# Nanobody design against an Oceanospirillaceae DUF3144 protein

The target was a DUF3144 domain-containing protein from Oceanospirillaceae. Its site was mostly helical and rich in acidic residues, with a loop near the N-terminus.

Target sequence: MSTDENLFDEAFVEATNRLIEIANEMGAKYGDHKMGVAFIYAAARYNAYIAAGSVTDADELAGKRDKAVEYFTDRFRQLYDGNLQDYIANFDEYMGAAAEEEATAETAH

Starting nanobody (VHH): QVQLQESGGGLVQAGGSLRLSCTYSGQISRILHLGWFRQAPGKERETVATISRYGEFTQYADAVKGRFTISRDNAKDTVYLEMNSLKPEDTAVYYCASLSTKDGGGLSLNWGQGTQVTVSS

Modelled complex:
């Protein structure tokens, strides 16, 4: 079956936004670094589940292991690099607002 | 917000070629990906091709691989879909779309108005 991994639509946007909202909430509660680590782990765990669902037994999955890892890491590298370039291009807009909001919160005490 | 406008649709015979264009404007610094989608009568809109803004990563639906090429010209703020070896099943309204960032770290999907492509046998 044709796969639409890089295909974005309204469902993709809704799912991604819900996950980012959760990450922002948990980052505020537990710290951004811990949430970043947890998010990567969750992504790896869920995508391993997806890969496992594509086969009928462990031997078949073991035979696809190297390709599955290569596929996931290549896709993640592409997406992460694109988002880093976006933050580079828009750094002051994204991080300036965050810095101002944090400074305002600190002075409100 | 990003605004998108498609052009270049029309009627073409099977086996023919057509090039669609899409100009984008507005908050274009926030675009992460651009894409072409299509919707045939009675069907859900489907992704045809996507291209990343900063990388040269493209993806194609299986039905169009080898026949269609997505490309962009950043100097003109334009993305293209070059369609070759057209078939009647390619008949659809073709939409340009952008996947962009919004405040709070989330994403938004912006659509053009669409351009009709009709492939006659």
């Amino acid at each position: 079956m044709s796969t639409d991994e890089n295909l974005f639509d309204e469902a993709f946007v809704e799912a991604t936004n819900r996950l980012i909202e959760i990450a922002n909430e948990m980052g505020a509660k537990y710290g951004d670094h811990k949430m970043g680590v947890a998010f990567i782990y969750a992504a790896a765990r869920y995508n391993a589940y997806i890969a496992a669902g594509s086969v009928t037994d462990a031997d078949e999955l073991a035979g696809k292991r190297d390709k599955a890892v290569e596929y996931f890491t290549d896709r993640f590298r592409q997406l992460y690099d694109g988002n880093l370039q976006d933050y580079i291009a828009n750094f002051d807009e994204y991080m300036g607002a965050a810095a101002e909001e944090e400074a305002t919160a600190e002075t409100a005490h | 917000q990003v605004q998108l406008q498609e052009s270049g649709g029309g009627l073409v015979q099977a086996g023919g070629s057509l090039r669609l264009s899409c100009t984008y404007s507005g908050q274009i610094s926030r675009i992460l990906h651009l894409g072409w989608f299509r919707q045939a009568p009675g069907k859900e809109r489907e992704t045809v091709a996507t291209i990343s803004r900063y990388g040269e990563f493209t993806q194609y639906a299986d039905a169009v691989k080898g026949r269609f090429t997505i490309s962009r010209d950043n100097a003109k703020d334009t993305v293209y879909l070059e369609m070759n070896s057209l078939k009647p099943e390619d008949t659809a309204v073709y939409y340009c779309a952008s996947l962009s960032t919004k405040d709070g770290g989330g994403l938004s999907l912006n659509w053009g108005q669409g351009t009709q492509v009709t492939v006659s046998s």

All structures and binding outcomes here were predicted, and none has experimental support. Each mutant was made from the best design so far, called the template. Numbering is sequential along each chain, and residues belong to the nanobody unless marked as the target's.

## CDR3 and the target's N-terminal region

For Y54F+L109D, the predicted binding verdict was unfavorable. In CDR3, L109 had rested against target F8, D9, E10 and V13, whereas aspartate found no stable partner, plausibly repelled by the acidic pair. In CDR2, F54 still met target Q85 and added D86.

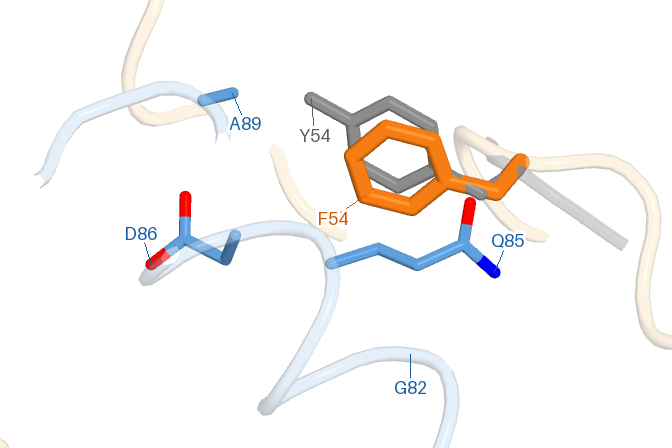
Y54F near target G82, Q85, D86 and A89, with the old side chain gray, the new one orange and target residues blue. Dashes in these pictures mark polar contacts in a single prediction; the discussion ignores those that don't recur across predictions.

Predicted engagement by the R30K+L107I mutant persisted about unchanged, so the template stayed. Lysine preserved the CDR1 salt bridge to target E93. In CDR3, I107 kept leucine's contact with target T16 and backbone hydrogen bond to N17, and also reached target F12 and V13, while L109 lost target F8.

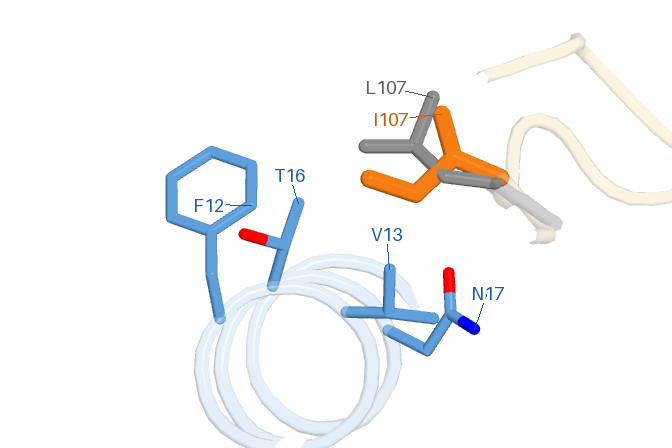
L107I beside target F12, V13, T16 and N17.

The expected effect of T50N+L109W was much weaker binding. Both T50 in CDR2 and L109 had touched target F8, and the mutant could not be placed reliably. Added polarity or bulk around that ring may have been responsible.

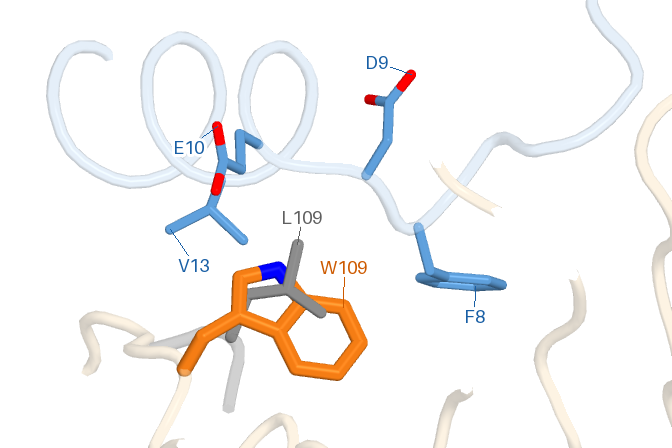
L109W beside target F8, D9, E10 and V13.

With R30K+Y54R+K102L+L107I applied, predicted binding went down. K30 retained the bridge to target E93, R54 stayed against target Q85, and I107 again broadened its packing. Position 102 in CDR3 lost a faint touch on target N17, and Q59 left target N6, small differences that did not clearly explain the decline.

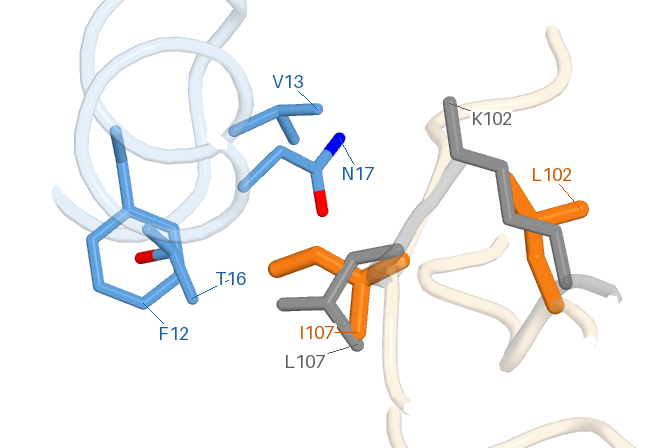
L107I and K102L with target F12, V13, T16 and N17.

For L34P+Y54H+L99R+L107I, the computed verdict was strongly unfavorable, and no dependable binding geometry emerged. L99 in CDR3 had lain against target F8, which L34 in CDR1 only grazed. A charge beside that ring, or a proline distorting the fold, could have disrupted the interface.

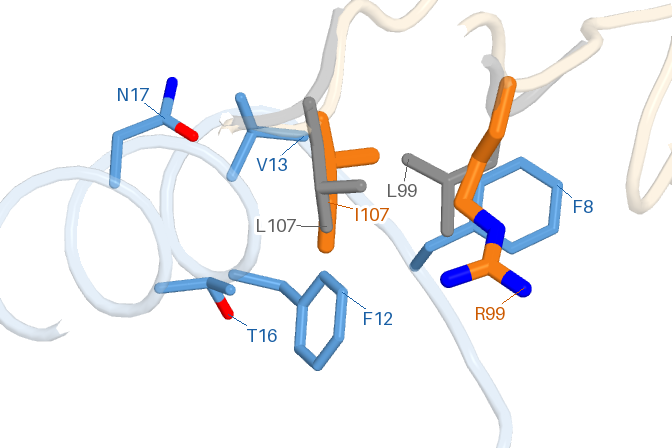
L107I and L99R laid onto the earlier design's pose, with target F8, F12, V13, T16 and N17.

## CDR3 along the target helices

Modelled engagement by the T101S+G106L mutant intensified, and it became the template. Glycine had only brushed target N17 and I20, while leucine packed against both and target E21, probably covering unused helix surface. S101 kept threonine's hydrogen bond to target Y94, and R53 gained a salt bridge to target D86. Neither change was tested alone.

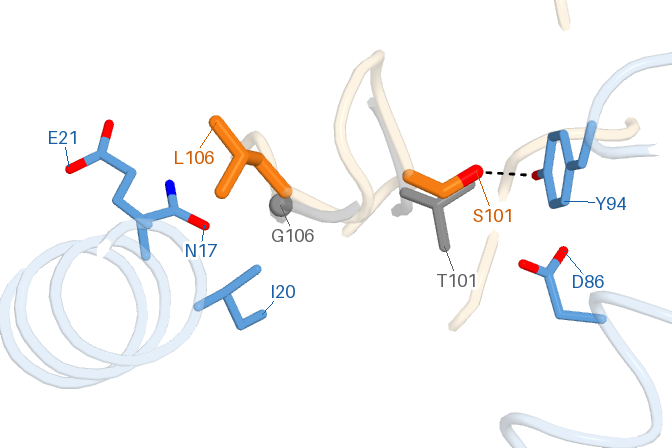
G106L and T101S with target N17, I20, E21, D86 and Y94.

The expected effect of K102L+L107I was neither stronger nor weaker binding, and the pair was not kept. L102 made no lasting contact where lysine had skimmed target N17. I107 added target F12 and V13 without a net benefit.

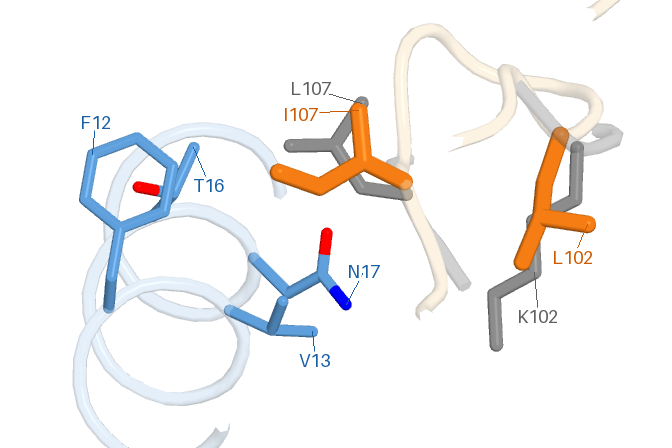
L107I and K102L beside target F12, V13, T16 and N17.

With L32V+L107M applied, computed binding went down. The shorter V32 in CDR1 still reached target D86. M107 held the backbone bond to target N17 but lost the packing on target T16, suggesting that a flexible, unbranched chain fitted this surface less well.

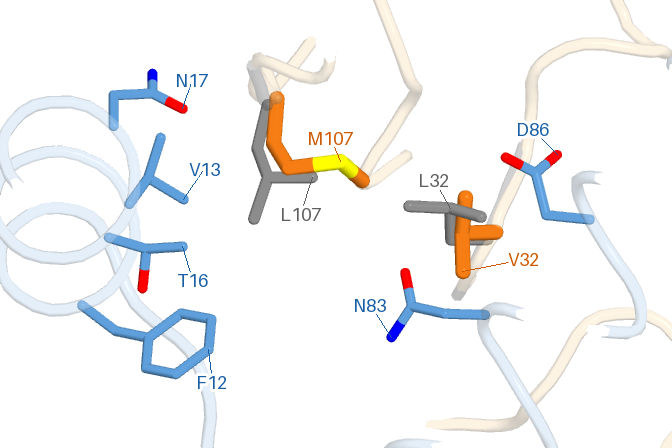
L107M and L32V with target F12, V13, T16, N17, N83 and D86.

## The acidic helix face and the target loop

For R30E+L32V+F57H+L99F, the predicted verdict was strongly unfavorable. E30 put a negative charge beside target E93, likely turning attraction into repulsion, and S29 lost a hydrogen bond to target N90. V32 stayed on target D86. New contacts, including a hydrogen bond from H57 in CDR2 to target D81 and packing of F99 on target V13, did not compensate.

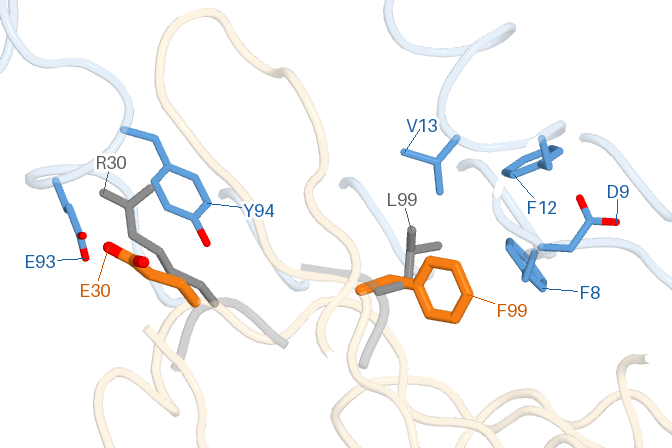
L99F and R30E with target F8, D9, F12, V13, E93 and Y94.

Predicted engagement by the L107N+L109I mutant waned sharply. N107 lost both the packing on target T16 and the backbone bond to target N17, consistent with a need for a nonpolar side chain there. I109 kept leucine's partners except target D9, while framework T47 came away from target L7 and F8.

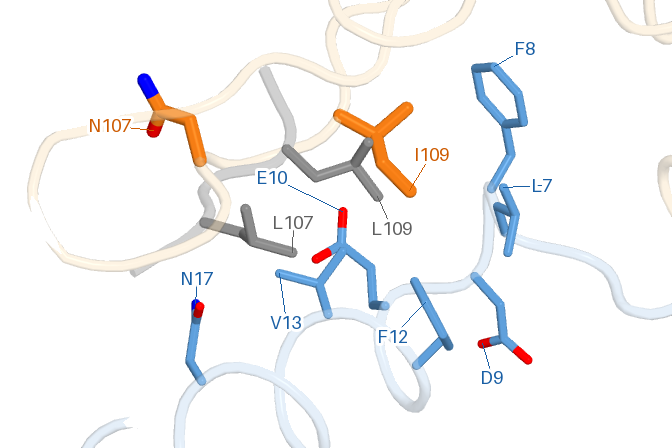
L109I and L107N with target L7, F8, D9, E10, F12, V13 and N17.

The expected effect of R30Y+L34V+T50Y+S101W was much weaker binding. No trustworthy complex was obtained, leaving the cause uncertain. Large rings replaced the small T50 against target F8 and S101 against target Y94, so crowding was one possibility.

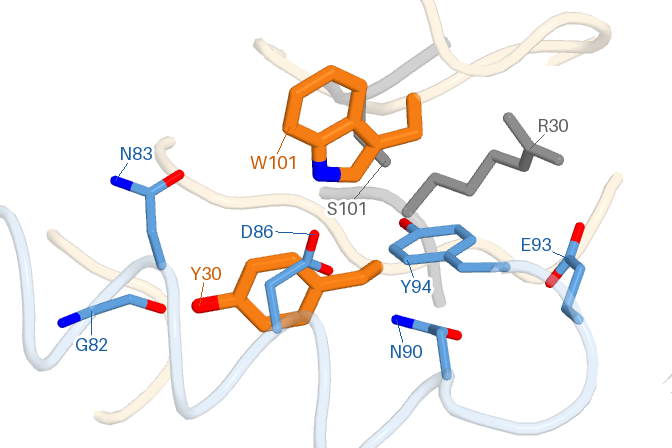
R30Y and S101W laid onto the earlier design's pose, near target D86, N90, E93 and Y94.

With S101K+L109E applied, predicted binding went far down, again without a reliable placement. Glutamate would have brought negative charge toward target D9 and E10, while lysine may have been too long to replace serine's hydrogen bond to target Y94.

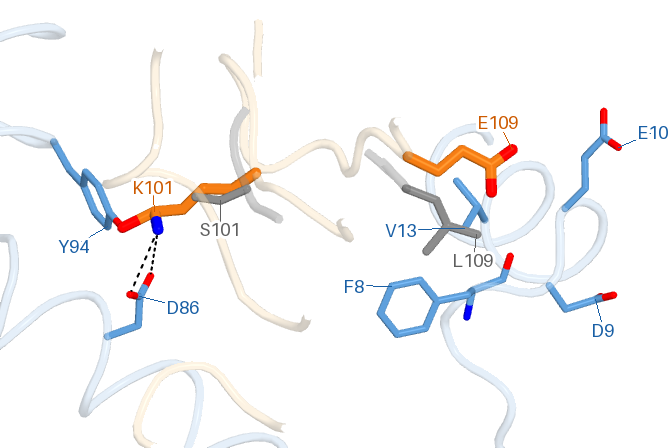
L109E and S101K with target F8, D9, E10, V13, D86 and Y94.

For S101G+L109K, the computed verdict was strongly unfavorable. Glycine, lacking a hydroxyl, lost the bond to target Y94. K109 touched target F8 and bonded to its backbone but gave up target D9, E10 and V13. Despite its complementary charge, it formed no salt bridge.

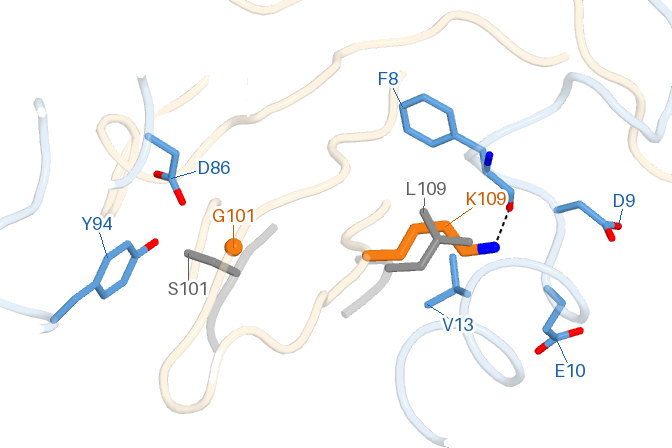
L109K and S101G with target F8, D9, E10, V13, D86 and Y94.

## The three CDRs across the helical surface

Modelled engagement by the F57Y+L107W mutant waned. Y57 stayed on target Q78 and added a hydrogen bond to target D81. W107 reached target F12 and traded packing on target T16 for a hydrogen bond. Meanwhile F37 and L109 both lost target D9, perhaps because the added bulk shifted the fit.

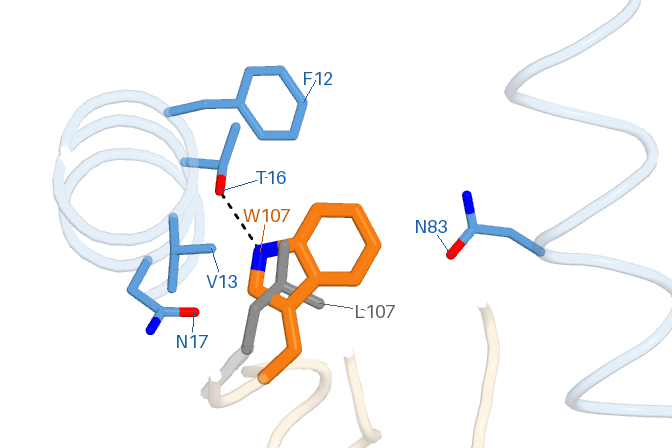
L107W beside target F12, V13, T16, N17 and N83.

R30Y+R53E was expected to leave binding about the same, and it was not carried forward. The salt bridges from R30 to target E93 and from R53 in CDR2 to target D86 both disappeared. Y30 instead lay against target N90, E93 and Y94, and Y54 picked up target D86, so packing may have offset the lost charge pairs.

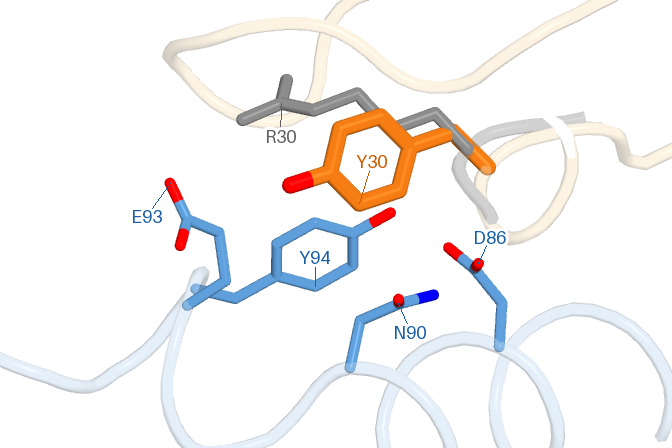
R30Y beside target D86, N90, E93 and Y94.

With R30P+F57Y+G104F+G105S applied, computed binding fell steeply. P30 touched target E93 without a salt bridge, and neighboring S29 lost its hydrogen bonds to target N90. In CDR3, the backbone bond at 104 moved from target N24 to Y87. S105 made only glancing contacts, and Y57 remained on target Q78. Adding proline and removing glycines may have strained both loops.

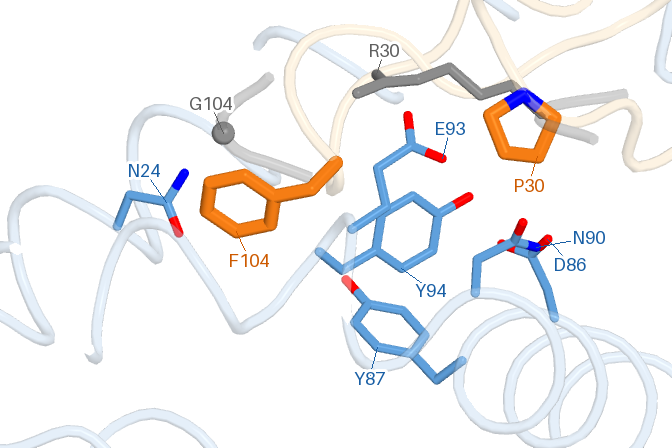
R30P and G104F with target N24, D86, Y87, N90, E93 and Y94.

For S101W+L107T, the predicted verdict was strongly unfavorable. W101 leaned on target Y94 and hydrogen-bonded to target Y87 instead. The smaller, more polar T107 kept the backbone bond to target N17 but lost target T16. F57 also left target Q78, suggesting a wider shift.

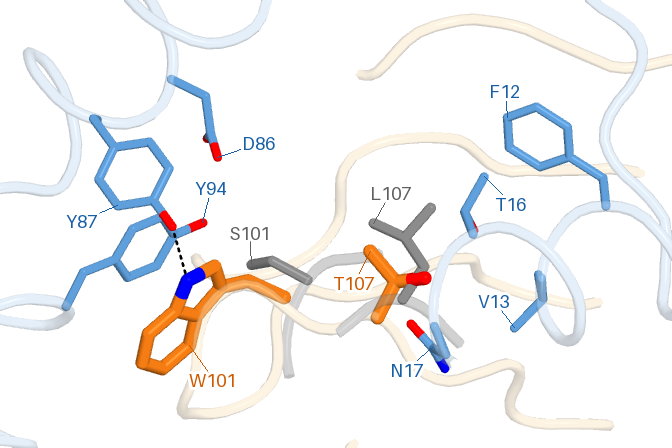
L107T and S101W with target F12, V13, T16, N17, D86, Y87 and Y94.

Predicted engagement by the R30K+L107I mutant intensified on this background, making it the template. As before, K30 paired with target E93 and I107 spread across target F12, V13 and T16. Target F8 exchanged its contacts with the nanobody's F37 and T50 for F57. The same pair had been neutral before T101S+G106L, so its value apparently depended on the surrounding CDR3.

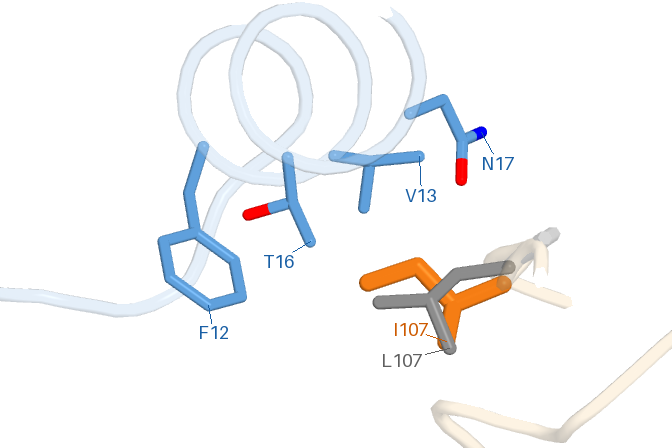
L107I with target F12, V13, T16 and N17.

The expected effect of Y54R+G55N+D103P+L109F was stronger binding, and all four changes were kept. In CDR2, N55 hydrogen-bonded to target D81 and the backbone of target Q78, where glycine had had no stable partner. R54 added a backbone bond to target Q85. F109 preserved packing on target D9, E10 and V13, and position 103 remained out of steady contact. The new CDR2 bonds offered a plausible explanation, though no change was isolated.

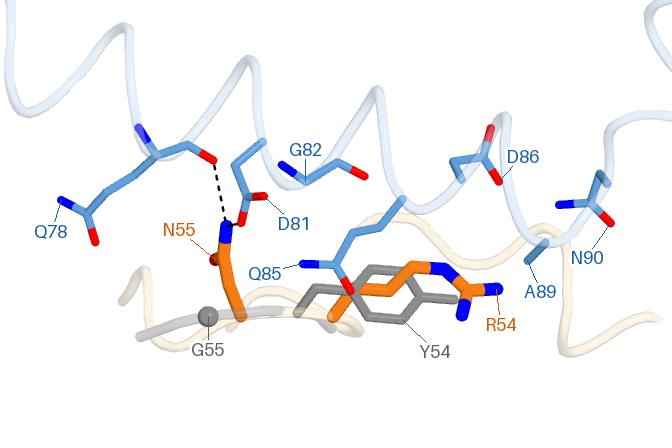
Y54R and G55N near target Q78, D81, G82, Q85 and D86.

## The whole interface

The best design was R30K+Y54R+G55N+T101S+D103P+G106L+L107I+L109F. It was predicted to bind far better than the starting nanobody, with a confidently modelled interface.

Final sequence: QVQLQESGGGLVQAGGSLRLSCTYSGQISKILHLGWFRQAPGKERETVATISRRNEFTQYADAVKGRFTISRDNAKDTVYLEMNSLKPEDTAVYYCASLSSKPGGLISFNWGQGTQVTVSS

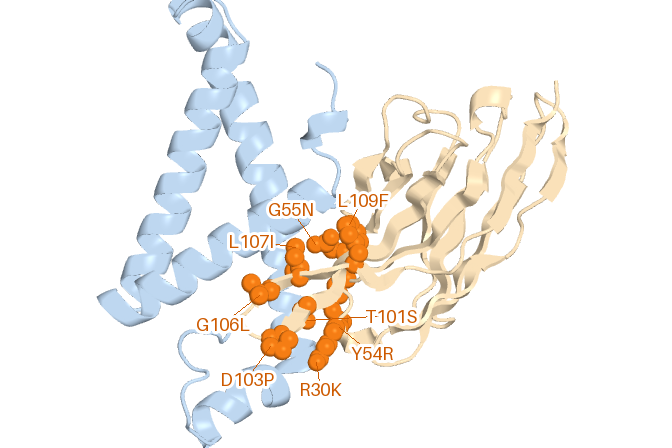
The final complex, with the target pale blue, the nanobody pale orange and side chains that differ from the start as orange spheres.

The predictions favored hydrophobic CDR3 side chains along the target's N-terminal region: leucine at 106 against target N17 and I20, isoleucine at 107 against target V13 and T16, and leucine or phenylalanine at 109 against target D9, E10 and V13. Around these, they favored a small hydroxyl side chain at 101 for target Y94 and hydrogen bonding from 54 and 55 to target Q78, D81 and Q85. Lysine or arginine at 30 suited target E93, although tyrosine was tolerated in one pairing. The best design also retained S29 on target N90, G104 on target N24, and H33, T47, F57 and Q59 around target L7 and F8.

Since changes always came in groups, the warnings are inferences. The predictions disfavored mutants with either charge at 109, a polar, unbranched or very large side chain at 107, no hydroxyl at 101, glutamate or proline at 30, or substitutions at 34, 50 and 99 near target F8.